The target is a YokU family protein from Bacillales.

Target sequence: MGHNELKICEWCEEKTASPFSSDVYWELPDGSRAIQITHVPGLRCSRCDMEYQEELVINEIEDQLMLIDTRAIDKEIEYNNLMAIPRLLKKNYFRF

Starting minibinder sequence: SFLREVRRLMEAELKKAEAAPPEETSTLRLDLGPKYFHPAVAMQNLLFRNGGPPVRVDPDGEIVIKILNKKLDRLRAAHEAAVAEYEERLRQ

The two are predicted to dock like this:
């Protein structure tokens, strides 16, 4: 085992960031309202106390929200349930 | 307006943090109030996109930013870019 389990914190640059699950408010793409996404995977830095999501997770949430029907989402949704919603791109794909 | 308040509050908090030693961490608190909760969440997302630090927004409309003081120039740059992007959205 030559790997360090901690990651470099994006903000204080110390190797003190570790996995952390958090609840995050997120604006819907059309700007109509905000929802809470719960249990979002992220990192917490033990030195500077920053809690943040890595760019990959942020991009995945934004892509998912752009591609699903969000009208069924109430005030909050758990991250894994959000990511499990079928995307609308199936309706735009034409097959014989 | 929301943008006037967020600019005013951010400048005040940046001025305080810039007066402290560069190796310290500052907590910037922008108390916008619950009527601005939704646009505060939008600013959080725009800060992410513009290379800014992670922020937290609560339902009372407070934006909380924790940052090393030596990184404050990056926060200022990201905030200016986020505000510019928000202004462009309003024109659409």
């Amino acid at each position: 085992m030559g790997h360090n389990e901690l990651k470099i914190c994006e903000w204080c640059e110390e190797k003190t960031a570790s996995p952390f699950s958090s609840d995050v408010y997120w604006e819907l793409p059309d700007g109509s309202r905000a929802i809470q996404i719960t249990h979002v995977p992220g990192l917490r830095c033990s030195r500077c106390d920053m809690e943040y999501q890595e760019e990959l997770v942020i991009n995945e949430i934004e892509d998912q929200l752009m591609l699903i029907d969000t009208r069924a989402i109430d005030k909050e949704i758990e991250y894994n349930n959000l990511m499990a919603i079928p995307r609308l791109l199936k309706k735009n794909y034409f097959r014989f | 307006s929301f943008l006037r308040e967020v600019r005013r509050l951010m400048e005040a908090e940046l001025k305080k943090a810039e007066a402290a030693p560069p190796e310290e961490t500052s907590t910037l608190r922008l108390d916008l109030g619950p009527k601005y909760f939704h646009p505060a969440v939008a600013m959080q997302n725009l800060l992410f996109r513009n290379g800014g630090p992670p922020v937290r927004v609560d339902p009372d409309g407070e934006i909380v930013i924790k940052i090393l003081n030596k990184k404050l120039d990056r926060l200022r740059a990201a905030h200016e870019a986020a505000v510019a992007e928000y202004e462009e959205r309003l024109r659409q």

All structures and changes in binding described here are predictions, not measurements.

What does R56Y, in the binder's second strand, do to the starting design? Computed binding goes down sharply. R56 lies against target E51 and forms a salt bridge with it, whereas the variant has no reliable bound pose. Tyrosine is neutral, so the lost charge pairing is a likely cause. The starting design remains the parent, the best design so far, on which each trial builds.

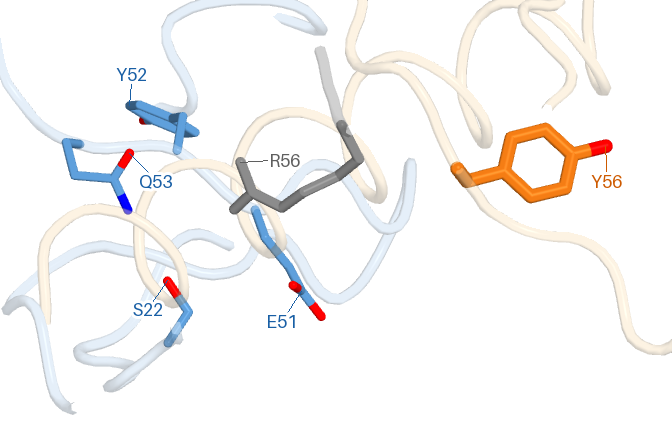
R56Y is overlaid on the parent's pose, with the old side chain gray, the new one orange and target S22, E51, Y52 and Q53 blue. Each close-up shows one of several predicted models, with close polar atoms joined by dashes; some don't hold up in repeat predictions, and the text doesn't count them.

How do two loop mutations, P54G and K71Q, fare together? The pair is computed to be strongly unfavorable. In the parent, P54 nestles against target W11, M50, E51 and Y52, while K71 touches target W11 and pairs with E13. The variant cannot be placed with confidence. Glycine gives up bulk and rigidity, and glutamine gives up charge, so either could be responsible.

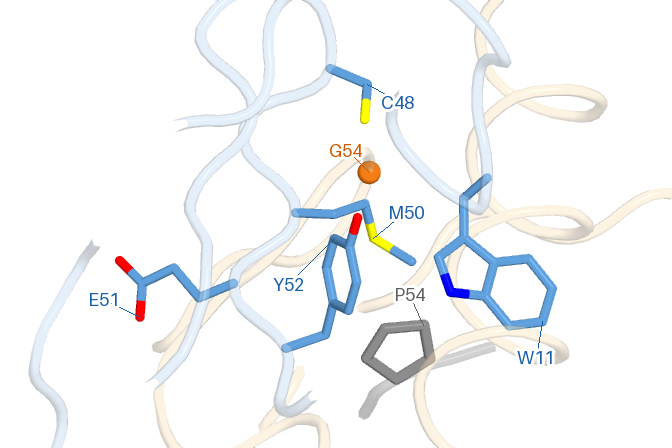
P54G is overlaid on the parent's pose beside target W11, M50, E51 and Y52.

What follows from R56F in the second strand? Computed binding falls steeply, and no dependable pose emerges. Like tyrosine, phenylalanine cannot form the salt bridge to target E51, which suggests that an aromatic ring is a poor substitute for positive charge here.

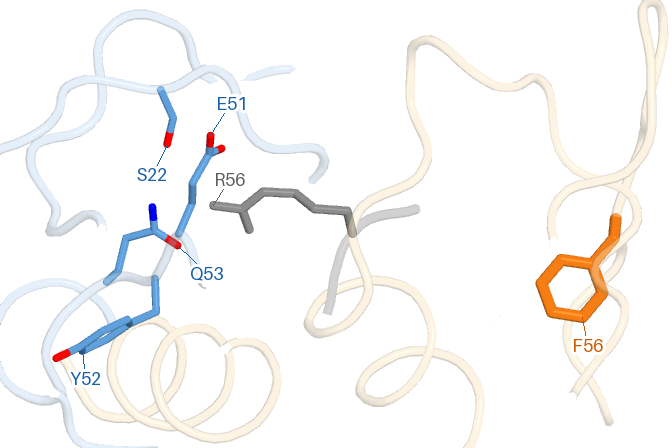
R56F is overlaid on the parent's pose near target E51, Y52 and Q53.

What about R89A, in the third helix? It is computed to be unfavorable, though less severely than the earlier mutations. R89 forms a salt bridge with target E27, which a short, uncharged alanine cannot supply. That probably explains the loss, although the variant's pose is uncertain.

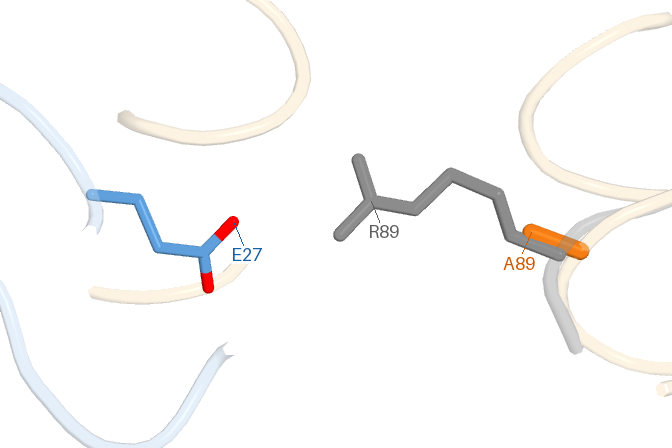
R89A is shown with target E27.

How does the second helix respond to R49L? Computed binding goes far down. The parent's R49 pairs with E62 on a target helix, and the variant has no convincing pose. Leucine generally suits helices, so the missing charge is a likelier cause than a disrupted fold.

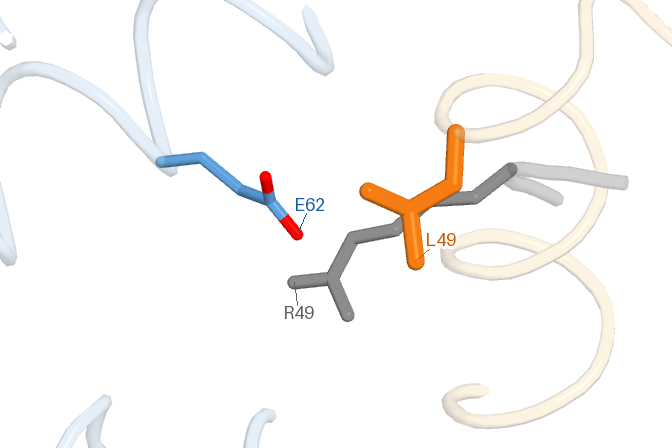
R49L is shown with target E62.

What happens with V41G, in the same helix? The mutation is computed to be highly unfavorable. V41 fits against target Y25, W26, E27 and A34, and with glycine the binder's placement becomes unreliable. Removing the side chain probably leaves a gap and may also loosen the helix.

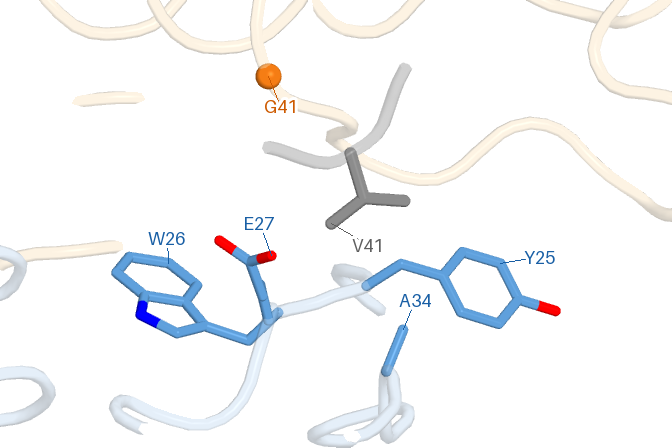
V41G is overlaid on the parent's pose against target Y25, W26, E27 and A34.

And if that helix takes V41F together with A42N? Computed binding again drops heavily, with no trustworthy pose. Phenylalanine may crowd the spot that valine fills against target Y25, W26, E27 and A34. A42 only grazes target E27, but asparagine is a poorer helix former, so it may share the blame.

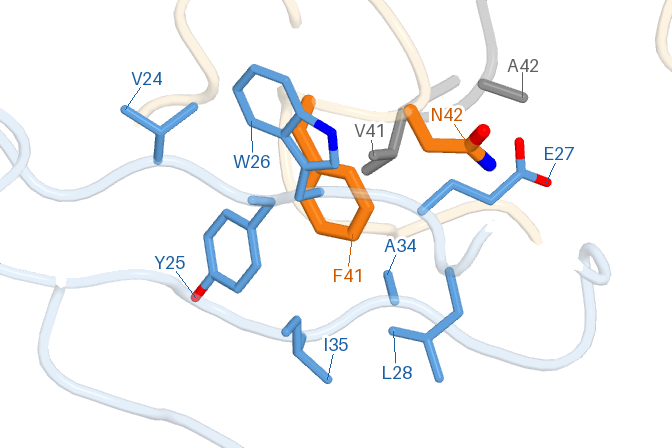
V41F and A42N are overlaid on the parent's pose near target Y25, W26, E27 and A34.

What does H38R, also in the second helix, change? Computed binding goes up, and the variant becomes the parent. Histidine's hydrogen bond to target E27 gives way to a salt bridge. Arginine keeps the contact with target R33 and the bond to the G31 backbone, and adds one to the S32 backbone, so its reach and charge plausibly help. Elsewhere, binder T25 gains a hydrogen bond to the target's C48 backbone, and binder K66 engages target D49 and E51, while binder K71 stops resting against target E13.

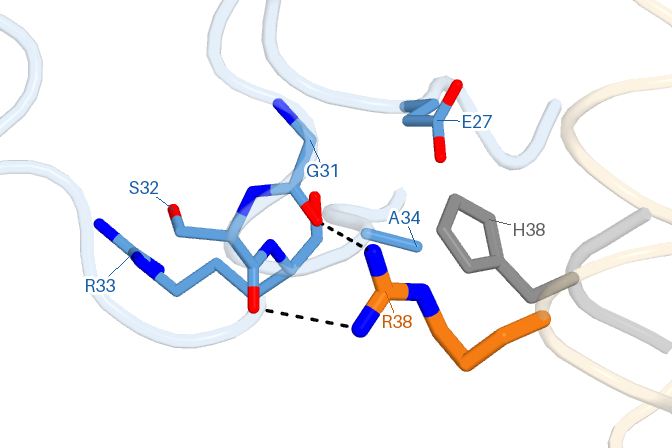
H38R is shown among target E27, G31, S32 and R33.

How does T25M, in the first strand, compare with this parent? It is computed to be very unfavorable. T25 hydrogen-bonds to the backbone of target C48, while the variant lacks a credible pose. Methionine has no hydroxyl for that bond and may also be too long for the site.

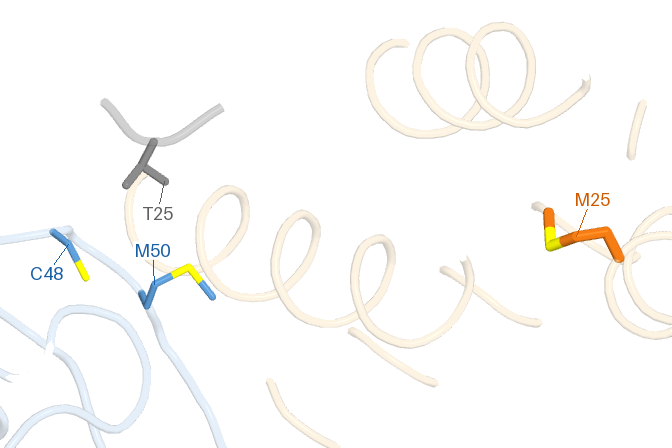
T25M is overlaid on the parent's pose beside target C48 and M50.

What is the effect of K66I in the third strand? Computed binding is about the same, so the parent stays. Lysine bonds to the backbone of target D49, touches M50 and pairs with E51, whereas isoleucine merely brushes D49 and M50. Binder I67 shifts from target W11 to M50, and binder R74 loses its salt bridge to target E10. The contacts do not explain why these losses cost so little.

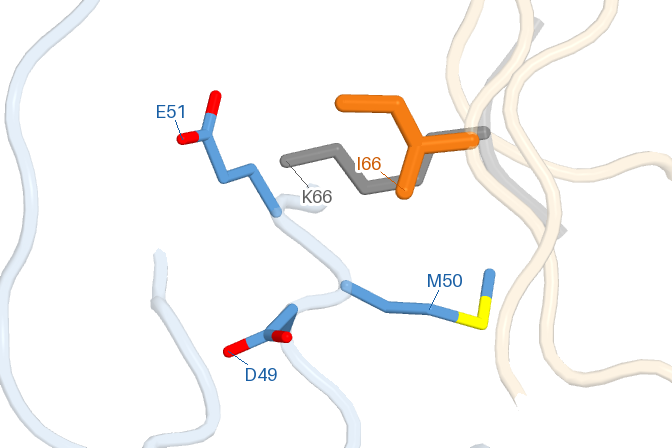
K66I is shown with target D49, M50 and E51.

Where does R38L, in the second helix, lead? It is computed to be favorable and is carried forward. Arginine's salt bridge to target E27 and bonds to the G31 and S32 backbones give way to leucine packing against E27, R33 and A34. Binder F37 also reaches target A34, although binder N45 loses its bond to target E27 and binder K66 leaves target M50. A close nonpolar fit may be worth more here than polar bonds that compete with water.

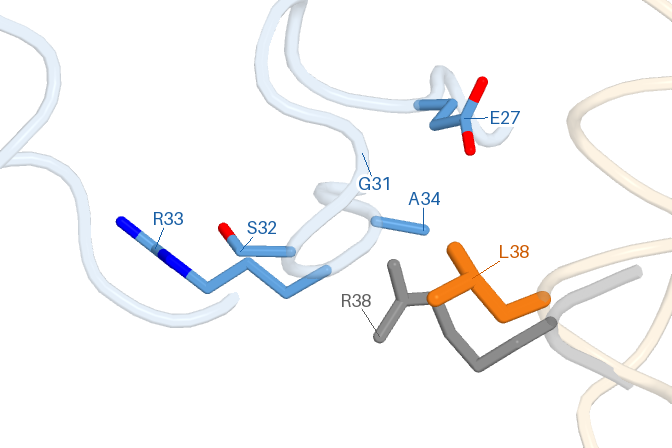
R38L is shown among target E27, G31, S32, R33 and A34.

What comes of pairing V41E in the second helix with P54V in a loop? Computed binding goes down a long way, and the pose is unresolved. Glutamate would put a negative charge where valine meets target Y25, W26, A34 and the acidic E27. Replacing proline removes a rigid ring lying against target E51 and Y52. This trial cannot separate the two effects.

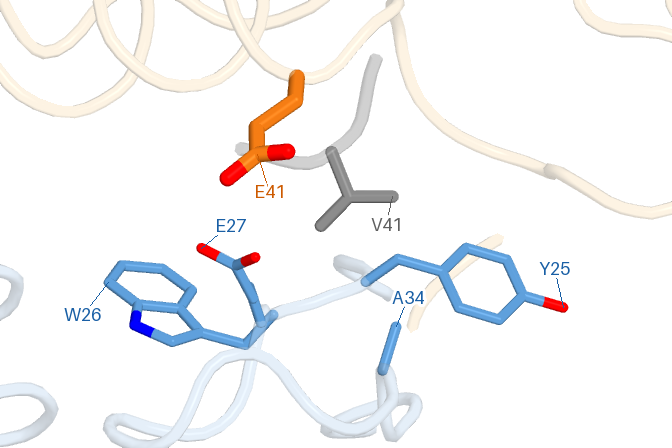
V41E is overlaid on the parent's pose against target Y25, W26, E27 and A34.

How about F48M in the second helix with the loop mutation P53I? Computed binding rises, and both pass into the parent. Methionine keeps phenylalanine's contacts with target W26 and I58 but not V24, and isoleucine only skims target W11, where proline makes firmer contact. Binder N45 regains its bond to the target's E27 backbone, while binder K66 and L68 settle against target E51 and W11, respectively. The interface may seat better overall, but neither mutation can be credited alone.

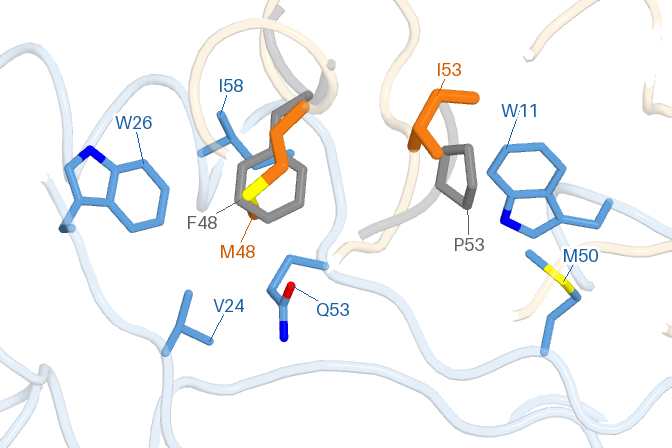
F48M and P53I are shown with target W11, V24, W26 and I58.

What does N45L do in the second helix? It is computed to be roughly neutral and is not kept. Asparagine touches target W26 and hydrogen-bonds to the E27 backbone, while leucine lies against both residues. The added packing seems to offset the lost bond.

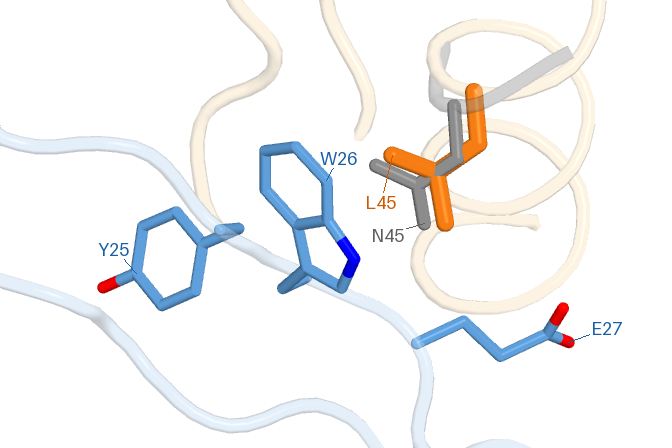
N45L is shown beside target Y25, W26 and E27.

How does the loop mutation P59E turn out? Computed binding hardly moves, and proline stays. Glutamate preserves proline's contact with target Y25 and adds a hydrogen bond to it, but binder R74 loses its salt bridge to target E10. The gain and loss may cancel.

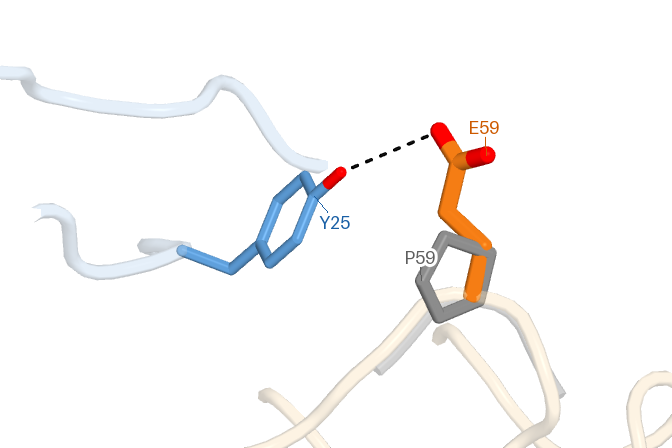
P59E is shown with target Y25.

What of K71H, in another loop? Computed binding stays about level, leaving the parent unchanged. Both side chains lean on target W11, and histidine also bonds to its backbone. Binder R56 gains a hydrogen bond to target Q53, while binder I67 loses touch with target W11. Extra hydrogen bonds need not bring a net predicted gain.

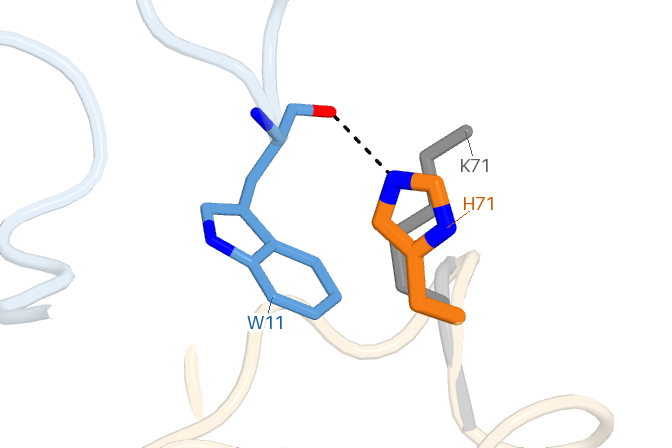
K71H is shown with target W11.

What results from T25V in the first strand plus F37V in the second helix? The combination is computed to be strongly unfavorable. V25 lacks threonine's hydroxyl for bonding to the target's C48 backbone and only grazes C48 and M50. V37 makes no lasting contact, whereas phenylalanine reaches target Y25 and A34. Binder P59 also leaves target Y25, and binder K66 loses its packing and salt bridge with target E51. Either mutation could contribute.

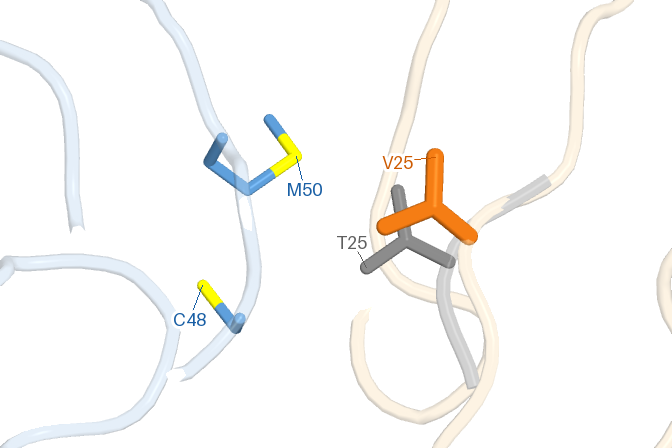
T25V is shown beside target C48 and M50.

How do L38D and V41M act together in the second helix? Computed binding goes down sharply. Leucine rests against target R33 and A34, but aspartate holds no stable contact, perhaps because target E27 repels it. Methionine keeps valine's contacts with target Y25 and A34 but loses W26 and E27. Binder N45 loses those same partners, while binder R49 gains packing against target E62. Neither mutation is tested alone, so their shares are unknown.

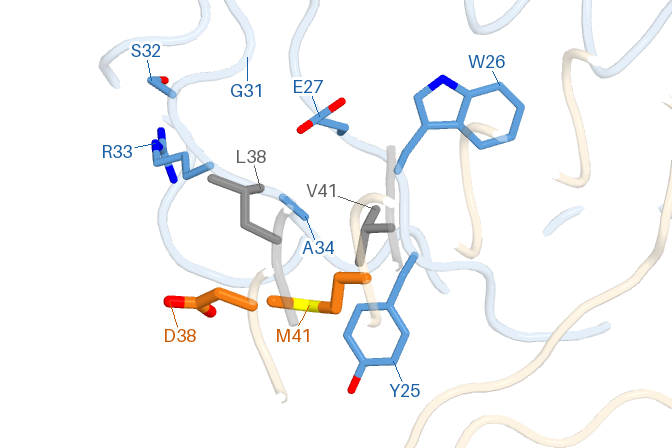
L38D and V41M are shown with target Y25, W26, E27, R33 and A34.

What does F37V do by itself? It is computed to be highly unfavorable. Phenylalanine's contacts with target Y25 and A34 disappear, as does the contact between binder P59 and target Y25. Valine appears too short to replace the ring. This mutation is enough for a large predicted loss, which leaves the cost of T25V unsettled.

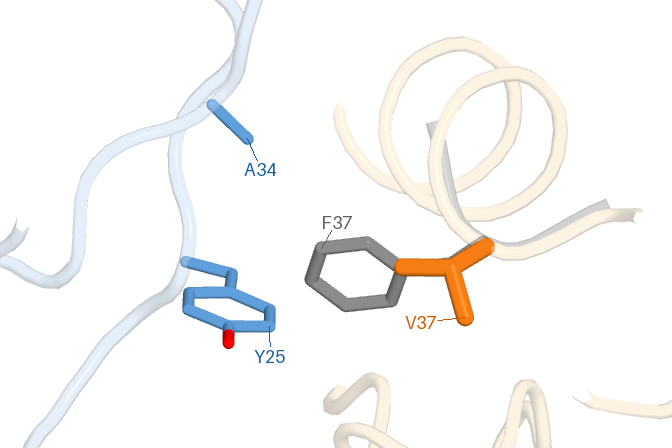
F37V is shown with target Y25 and A34.

The best design in the series carries H38L, reached by way of arginine, together with F48M and P53I. Its computed binding is far above that of the start, and its interface is predicted with confidence.

Final sequence: SFLREVRRLMEAELKKAEAAPPEETSTLRLDLGPKYFLPAVAMQNLLMRNGGIPVRVDPDGEIVIKILNKKLDRLRAAHEAAVAEYEERLRQ

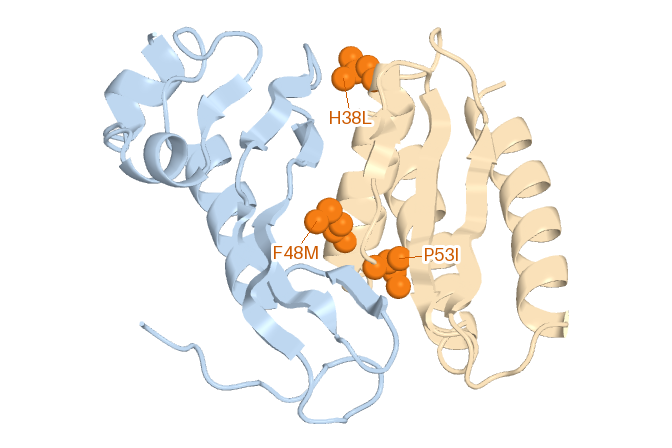
The final complex is shown with the target pale blue, the binder pale orange and the side chains that differ from the start as orange spheres.

The predictions favor a binder helix that lays well-fitted nonpolar side chains across target Y25, W26, E27, R33 and A34: a large aromatic at 37, leucine at 38 and compact valine at 41. Methionine at 48, against target W26 and I58, is favored in combination with isoleucine at 53. A second patch, around target W11, C48 and M50, is covered by binder P54, I67 and L68, with T25 supplying a hydrogen bond to the target backbone, though the roles of I67 and L68 rest on modelled contacts alone.

The predictions also favor keeping binder arginines 49, 56 and 89, which start out paired with target E62, E51 and E27, although the R56 salt bridge is not among the final contacts. Binder positions 45, 59, 66 and 71 each tolerate the single mutation tried. The changes to avoid are neutralizing those arginines, shrinking F37 or V41, and placing methionine at 25. Bulk or charge at 41, an acid at 38 and replacement of P54 also look unfavorable, but that evidence comes only from paired mutations.